Engineer: The target is an Hcp1 family type VI secretion system effector from Burkholderiaceae: MSDTNIFMKIAGVKGEAAAAGHVGEIDVLSWQWEMHQDARGESRHKRATIENMNFVQRVNLASSSLLQMLLQNTVASEGVLTVLAPNAQSSTTPLGKIIPPKPTLQIFMKKVMVHRIVPYGTAYGHFENVVISFEEFKREYTPQSIEGVACGVATVLYRMCDD

The starting design is a 72-residue minibinder: SPERKKRLEAVASEIFREFIAENPNPNFSDANRYLYQEMEKRGFSREDRSIASVMLVVLILKYREERRRRQQ

In silico complex, binder last:
């Protein structure tokens, strides 16, 4: 499918992704993440608010694991959201090895918890919005040049609970 | 609640129609971003937005199916 360019990996959770480099991850249809700063006046030193991330998936093998995490308040040690460039394709070396396409965006997360699952089922299929939190993230953006060479990585690292 | 669900379906449909007027080949990520932004402007809670985001997936799939039929 032309829209399967976003993947979520959560430690201990098996999904159904088949893309090279992402086998067994969760196929993500869409995701949303939000952060904001509400500091005013005397509270200018107040830390920004990092909202929980959410993603939409088709119901799959991961659905039961994610629900179990929510019900048991389970902490997964790590999570990774991966976004590939549009039209990204794997390549094959002369020896037949498949090289997965490079991501344009990755968000590495530590200590992932599931807070909300919103199922929605119709004749067109069953889908879920899944809301997760994490204690730390590293956001890496990798621009690609016209020659297809990575032009460095723009990185943001943030810990909500340090020490 | 049934009333809340109906309202969110109507809002998602309205926003989706606005989106496809300028984006006749919608993808899930772009449409979802537009939905969240428009719902935020209209004062909808984060919970409402997460519910609407799932409805949007169905709207996109239905739209693609309908468009495919017309091209036959």
């Amino acid at each position: 499918m032309s829209d399967t360019n976003i993947f979520m990996k959560i430690a201990g959770v098996k999904g159904e992704a088949a893309a090279a480099g992402h086998v067994g991850e969760i196929d993500v249809l869409s995701w949303q993440w939000e952060m904001h700063q509400d500091a005013r006046g005397e509270s200018r030193h107040k830390r920004a608010t990092i909202e929980n991330m959410n993603f939409v998936q088709r119901v799959n093998l991961a659905s039961s694991s994610l629900l179990q995490m929510l019900l048991q308040n389970t902490v997964a040690s790590e999570g990774v959201l991966t976004v590939l460039a549009p039209n990204a394709q794997s390549s094959t070396t002369p020896l037949g090895k498949i090289i997965p396409p490079k991501p344009t965006l990755q968000i590495f997360m530590k200590k992932v918890m599931v807070h909300r699952i919103v199922p929605y089922g119709t004749a067109y299929g069953h889908f879920e919005n899944v809301v997760i939190s994490f204690e730390e993230f590293k956001r890496e953006y990798t621009p690609q040049s016209i020659e297809g060479v990575a032009c460095g990585v723009a990185t943001v690292l943030y810990r909500m609970c340090d020490d | 609640s049934p009333e809340r669900k109906k309202r969110l379906e109507a809002v998602a449909s309205e926003i989706f129609r606005e989106f496809i007027a300028e984006n006749p080949n919608p993808n899930f990520s772009d449409a979802n971003r537009y939905l969240y932004q428009e719902m935020e402007k209209r004062g909808f809670s984060r919970e409402d937005r997460s519910i609407a985001s799932v409805m949007l997936v169905v709207l996109i799939l239905k739209y693609r199916e309908e468009r495919r039929r017309r091209q036959q």

Where does it sit?

Analyst: Mostly across the target's strands. Binder helix 3 lays Ile51, Val54, Met55, Val57, Val58 and Leu61 over a largely hydrophobic patch that includes target Val118, Tyr120 and Phe127. Helix 2 meets the more polar target Ser30, Gln32 and Asn54, and salt bridges form at the edges. All the structures and shifts in binding here are computed predictions of each variant's interface, not measurements.

Engineer: Estimate whether E47D improves, impairs or maintains binding.

Analyst: It likely maintains it. The shorter Asp47 in helix 3 still touches target Arg116 but loses their salt bridge. Binder Ser50 gains a hydrogen bond to that arginine, which may compensate. The starting design stays.

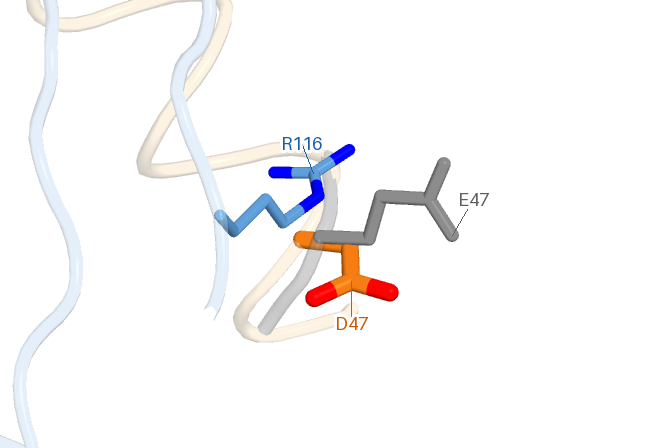
E47D beside target Arg116, with the old side chain gray, the new one orange and the target blue. In every panel, a dashed line is a polar contact in that particular model; the text counts only contacts that most of the models share.

Engineer: What does Y36F+V54A+K62E do to the interaction?

Analyst: It is predicted to loosen it greatly, and is dropped. Binder Tyr36 loses the hydroxyl available to bond with target Asn54, Val54 shrinks within the hydrophobic patch, and Lys62 reverses charge beside target Tyr124. The variant has no reliable placement, and no single change can be blamed.

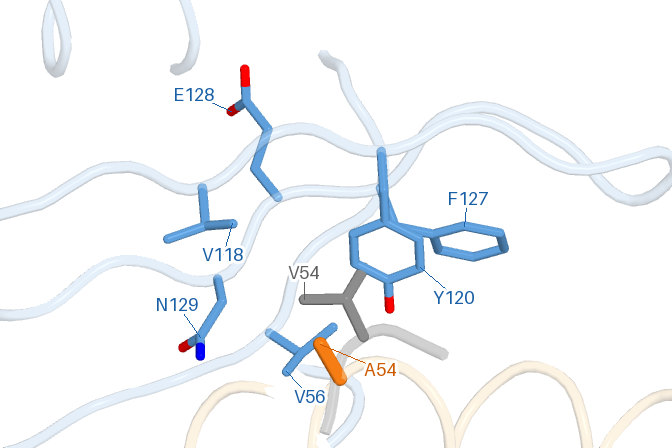
V54A among target Tyr120, Phe127, Glu128 and Asn129.

Engineer: Where does Y36W stand against the best design so far?

Analyst: Ahead in predicted binding, so it is kept. In helix 2, Tyr36 rests against target Gln32 and hydrogen-bonds to Asn54. Tryptophan gives up that bond but lies against both residues, suggesting that a broad ring covers these amides to better effect.

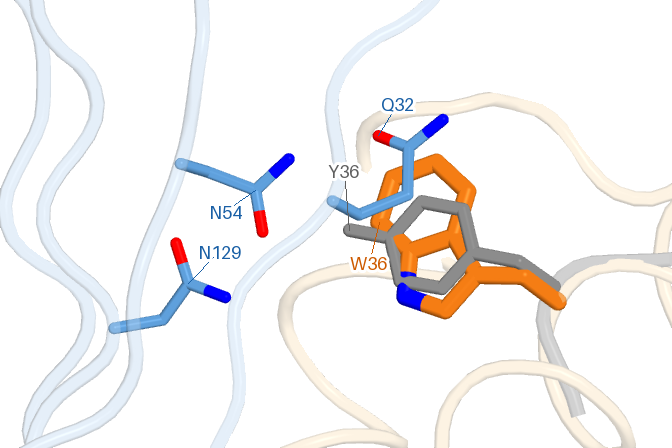
Y36W with target Gln32, Asn54 and Asn129.

Engineer: A colleague thinks E47V+K62F+R64F binds more poorly than the best design so far. Is that true?

Analyst: Yes, far more poorly by prediction, with no dependable pose. These helix 3 changes remove the salt bridges to target Arg116 and Asp3 and replace the lysine against target Tyr124. Hydrophobic groups may suit those charged edges badly, though the effects cannot be separated.

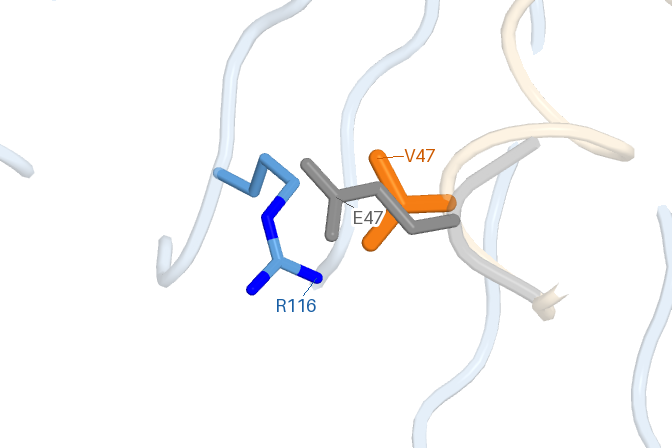
E47V next to target Arg116.

Engineer: Does E9K+N32L+V58Y improve, impair or maintain binding?

Analyst: It likely impairs it severely, leaving the binder's position uncertain. In the best design so far, binder Glu9 hydrogen-bonds to target Tyr120, Asn32 touches target Ser30, and Val58 nestles among target Tyr120, Thr122, Tyr124 and Phe127. Tyrosine could overfill that space, but the other changes may matter too.

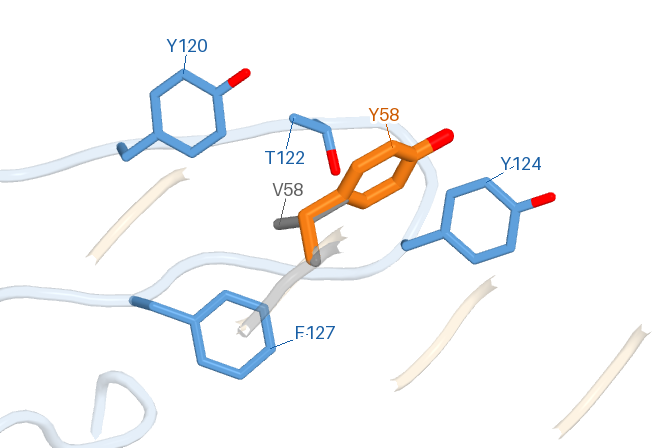
V58Y laid onto the earlier design's pose, with target Tyr120, Thr122, Tyr124 and Phe127.

Engineer: Say what S53T does to the interaction.

Analyst: It loosens it sharply in the prediction. Ser53 in helix 3 hydrogen-bonds to target Asn129. Threonine retains a hydroxyl, yet no trustworthy pose emerges. Its extra methyl may crowd the interface, or its branching may strain the helix.

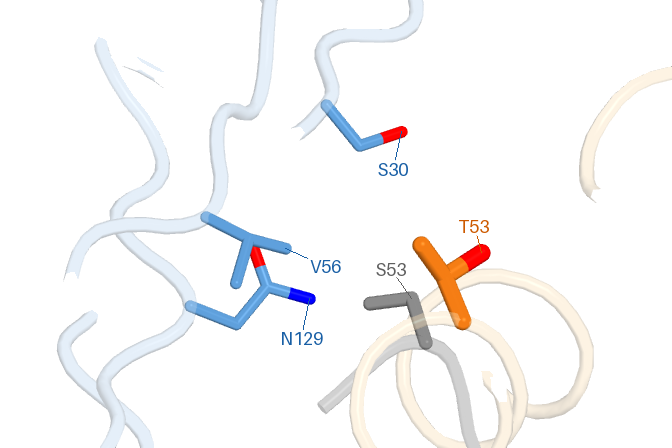
S53T with target Ser30, Val56 and Asn129.

Engineer: How does E47Q+V58M+E65L compare with the best design so far?

Analyst: It is predicted to fall far behind. Binder position 47 loses the charge that pairs with target Arg116, and a longer chain replaces Val58 in its aromatic surroundings. Binder Glu65 has no steady contact to lose. Without a reliable pose, crowding at 58 is only a possibility.

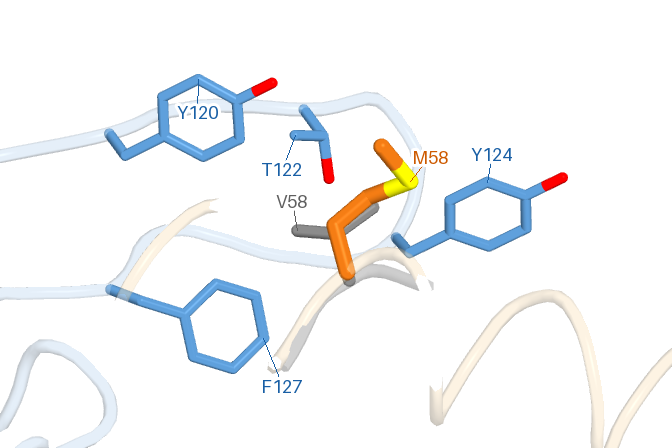
V58M among target Tyr120, Thr122, Tyr124 and Phe127.

Engineer: My colleague expects poorer binding from N32H. Do the predictions agree?

Analyst: No, they favor stronger binding, and His32 is carried forward with Trp36. Asn32 in helix 2 only touches target Ser30. Histidine hydrogen-bonds to target Ser30 and Asn54 while also lying against Trp31 and Gln32, and binder Ser29 gains a bond to the target's Trp31 backbone. A polar ring seems to supply both coverage and bonding partners, outweighing the lost salt bridge from binder Arg46 to target Glu34.

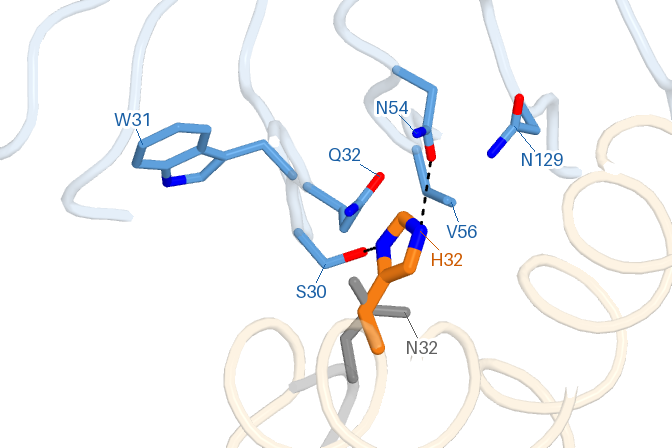
N32H with target Ser30, Trp31, Gln32 and Asn54.

Engineer: Estimate the effect of E47L+S53K+V58I on binding.

Analyst: It likely impairs it greatly, with no clear placement. Leucine removes the acid beside target Arg116, lysine replaces the small serine bonded to target Asn129, and isoleucine adds bulk near target Phe127. Tight space at binder position 53 would also fit S53T, but this variant does not isolate it.

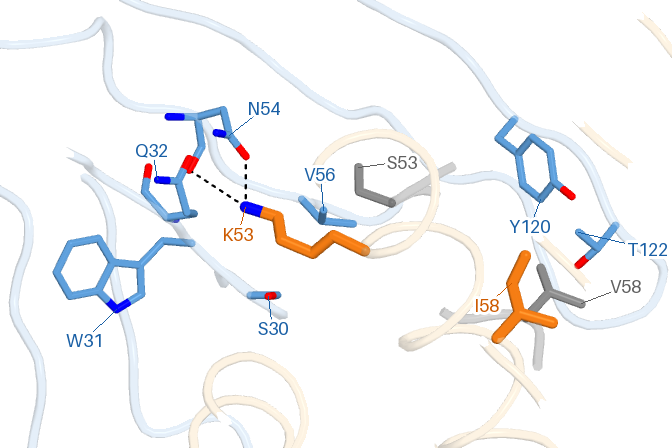
V58I and S53K with target Ser30, Asn54, Val56, Tyr120 and Thr122.

Engineer: What does R33M+W36V+L61M do to the interaction?

Analyst: It is expected to loosen it drastically. Binder Arg33 and Trp36 both contact target Gln32, while Leu61 leans on target Phe127. Valine cannot match tryptophan's reach or its current hydrogen bond to that glutamine. This is one plausible cost, but the new contacts are too uncertain to read.

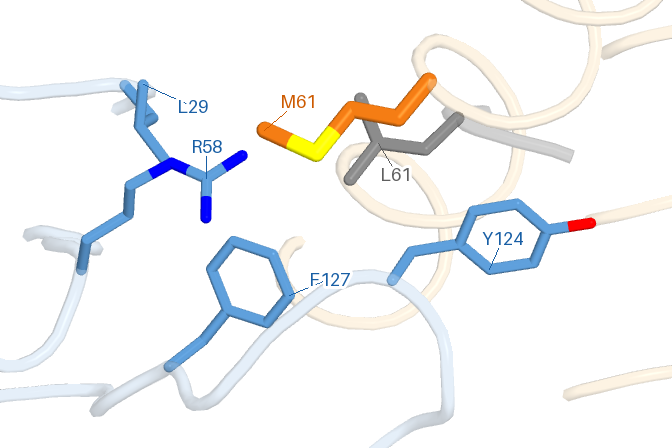
L61M with target Leu29, Arg58, Tyr124 and Phe127.

Engineer: Where does E9D stand?

Analyst: Behind the best design so far in predicted binding. Glu9 reaches from helix 1 to hydrogen-bond with target Tyr120, whereas aspartate makes no steady contact. The charge is unchanged, so length appears to matter, despite salt bridges regained elsewhere with target Arg116 and Asp3.

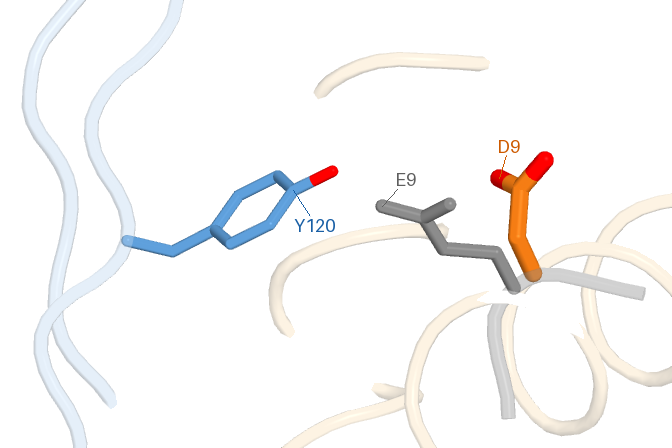
E9D and target Tyr120.

Engineer: Does R33I bind more poorly, as my colleague thinks?

Analyst: Yes, that is the prediction. Arg33 in helix 2 lies against target Gln32, while isoleucine only grazes target Trp31. Binder Ser29 also loses its contacts with target Ser30 and Trp31, so the short, branched side chain may alter how this helix sits.

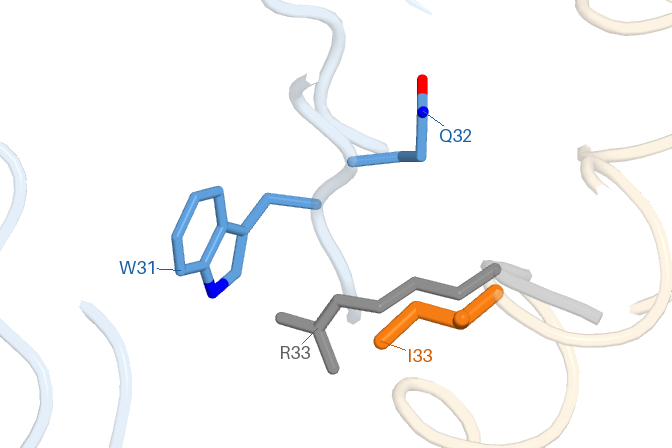
R33I with target Trp31 and Gln32.

Engineer: Would V54H improve, impair or maintain binding?

Analyst: It likely impairs it heavily, and no convincing pose remains. Binder Val54 sits centrally, surrounded by target Val56, Tyr120, Phe127, Glu128 and Asn129. Histidine is probably too large or too polar for that space.

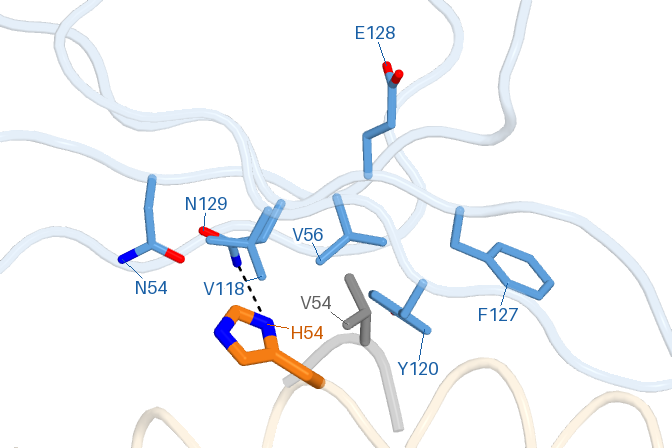
V54H among target Val56, Tyr120, Phe127, Glu128 and Asn129.

Engineer: Say what E40I+M55E+L61N does to the interaction.

Analyst: The modelled interaction becomes much looser, with no settled placement. Removing binder Glu40 could ease repulsion from target Glu34. However, binder Met55 and Leu61 cover target Tyr120 and Phe127, and polar replacements against those rings may cost more than that relief offers.

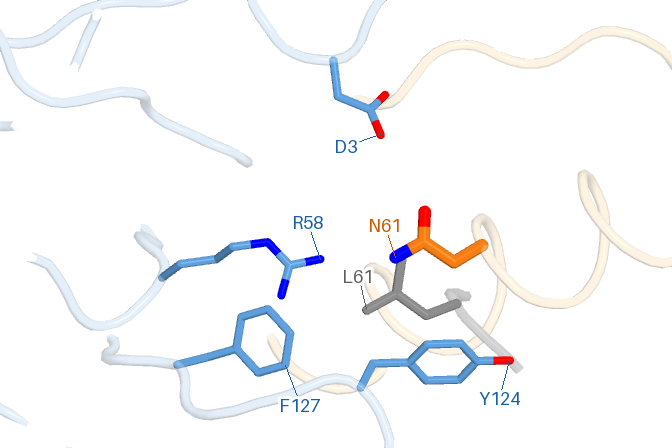
L61N with target Asp3, Arg58, Tyr124 and Phe127.

Engineer: Where does E9K+F28L+R33Y stand against the best design so far?

Analyst: Far behind in predicted binding. Binder Lys9 merely brushes target Tyr120, without the hydrogen bond. Leu28 keeps phenylalanine's contact with target Leu29 but not Ser30, and Tyr33 loses arginine's hold on target Gln32. The losses at 9 and 33 echo the single changes there, though their shares are unknown. The best design so far remains Y36W+N32H.

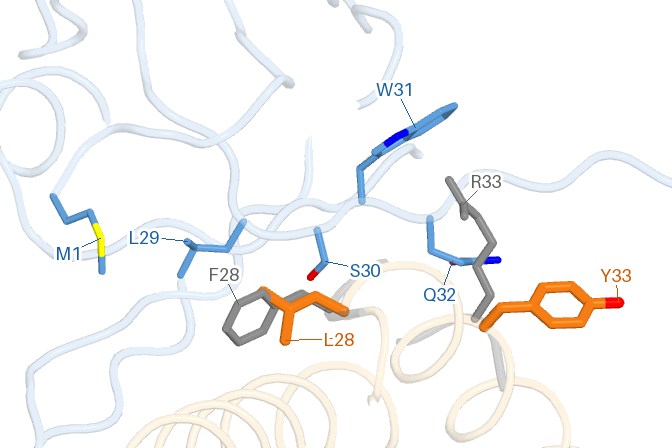
F28L and R33Y with target Leu29, Ser30, Trp31 and Gln32.

Engineer: My colleague thinks S29Q+E47D+S50Y binds more poorly. Is that so?

Analyst: No, it is predicted to bind more strongly, and all three changes are kept. Binder Gln29 retains serine's contacts and adds packing against target Trp31. Binder Ser50 contacts only target Asn129, whereas Tyr50 spreads across target Asn54, Arg116 and Val131, with a backbone hydrogen bond to Asn129. Binder Asp47 adds a salt bridge to its contact with target Arg116, while Ser53 loses its bond to target Asn129. Wider coverage plausibly explains the gain, since E47D alone is neutral in the starting design, but no change is isolated here.

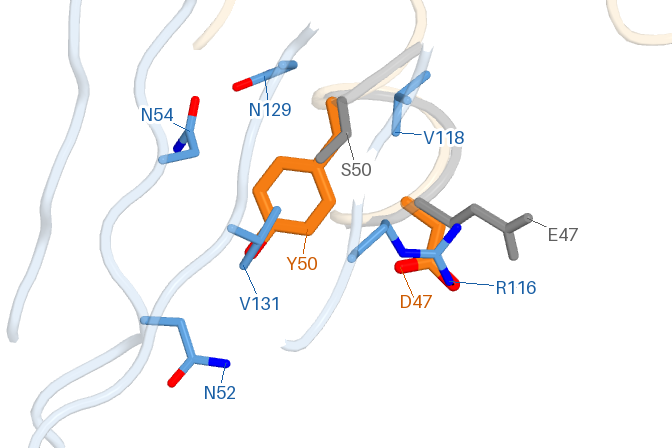
S50Y and E47D with target Asn54, Arg116, Asn129 and Val131.

Engineer: Which design is best overall?

Analyst: The one carrying S29Q+N32H+Y36W+E47D+S50Y. Its interface is confidently modelled, and its predicted binding is far better than the starting design's. Its sequence is: SPERKKRLEAVASEIFREFIAENPNPNFQDAHRYLWQEMEKRGFSRDDRYIASVMLVVLILKYREERRRRQQ

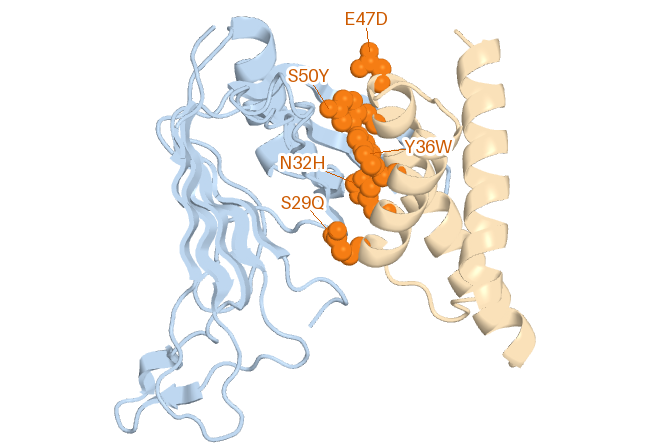
The whole final complex, with the target pale blue, the binder pale orange and the side chains that differ from the start as orange spheres.

Engineer: What does this target want from a binder?

Analyst: The predictions favor a compact hydrophobic face on helix 3 against target Tyr120 and Phe127. Binder Val54 has the clearest support, while the evidence for Met55, Val58 and Leu61 comes from contacts and combined changes. Serine is preferred at binder position 53, perhaps for its small size, since the best design lacks its hydrogen bond.

Over the more polar stretch of strands, they favor rings that can both pack and hydrogen-bond: binder His32 and Trp36, and Tyr50 in company with Gln29 and Asp47. Long polar side chains suit binder positions 9 and 33, where glutamate reaches target Tyr120 and arginine fares better than isoleucine. Either acid serves at 47, opposite target Arg116.

They disfavor added bulk at binder 53, a large polar residue at 54 and shorter side chains at 9 or 33. Less certainly, they also disfavor enlarging Val58, making the hydrophobic face polar or replacing the edge salt bridges with hydrophobic groups.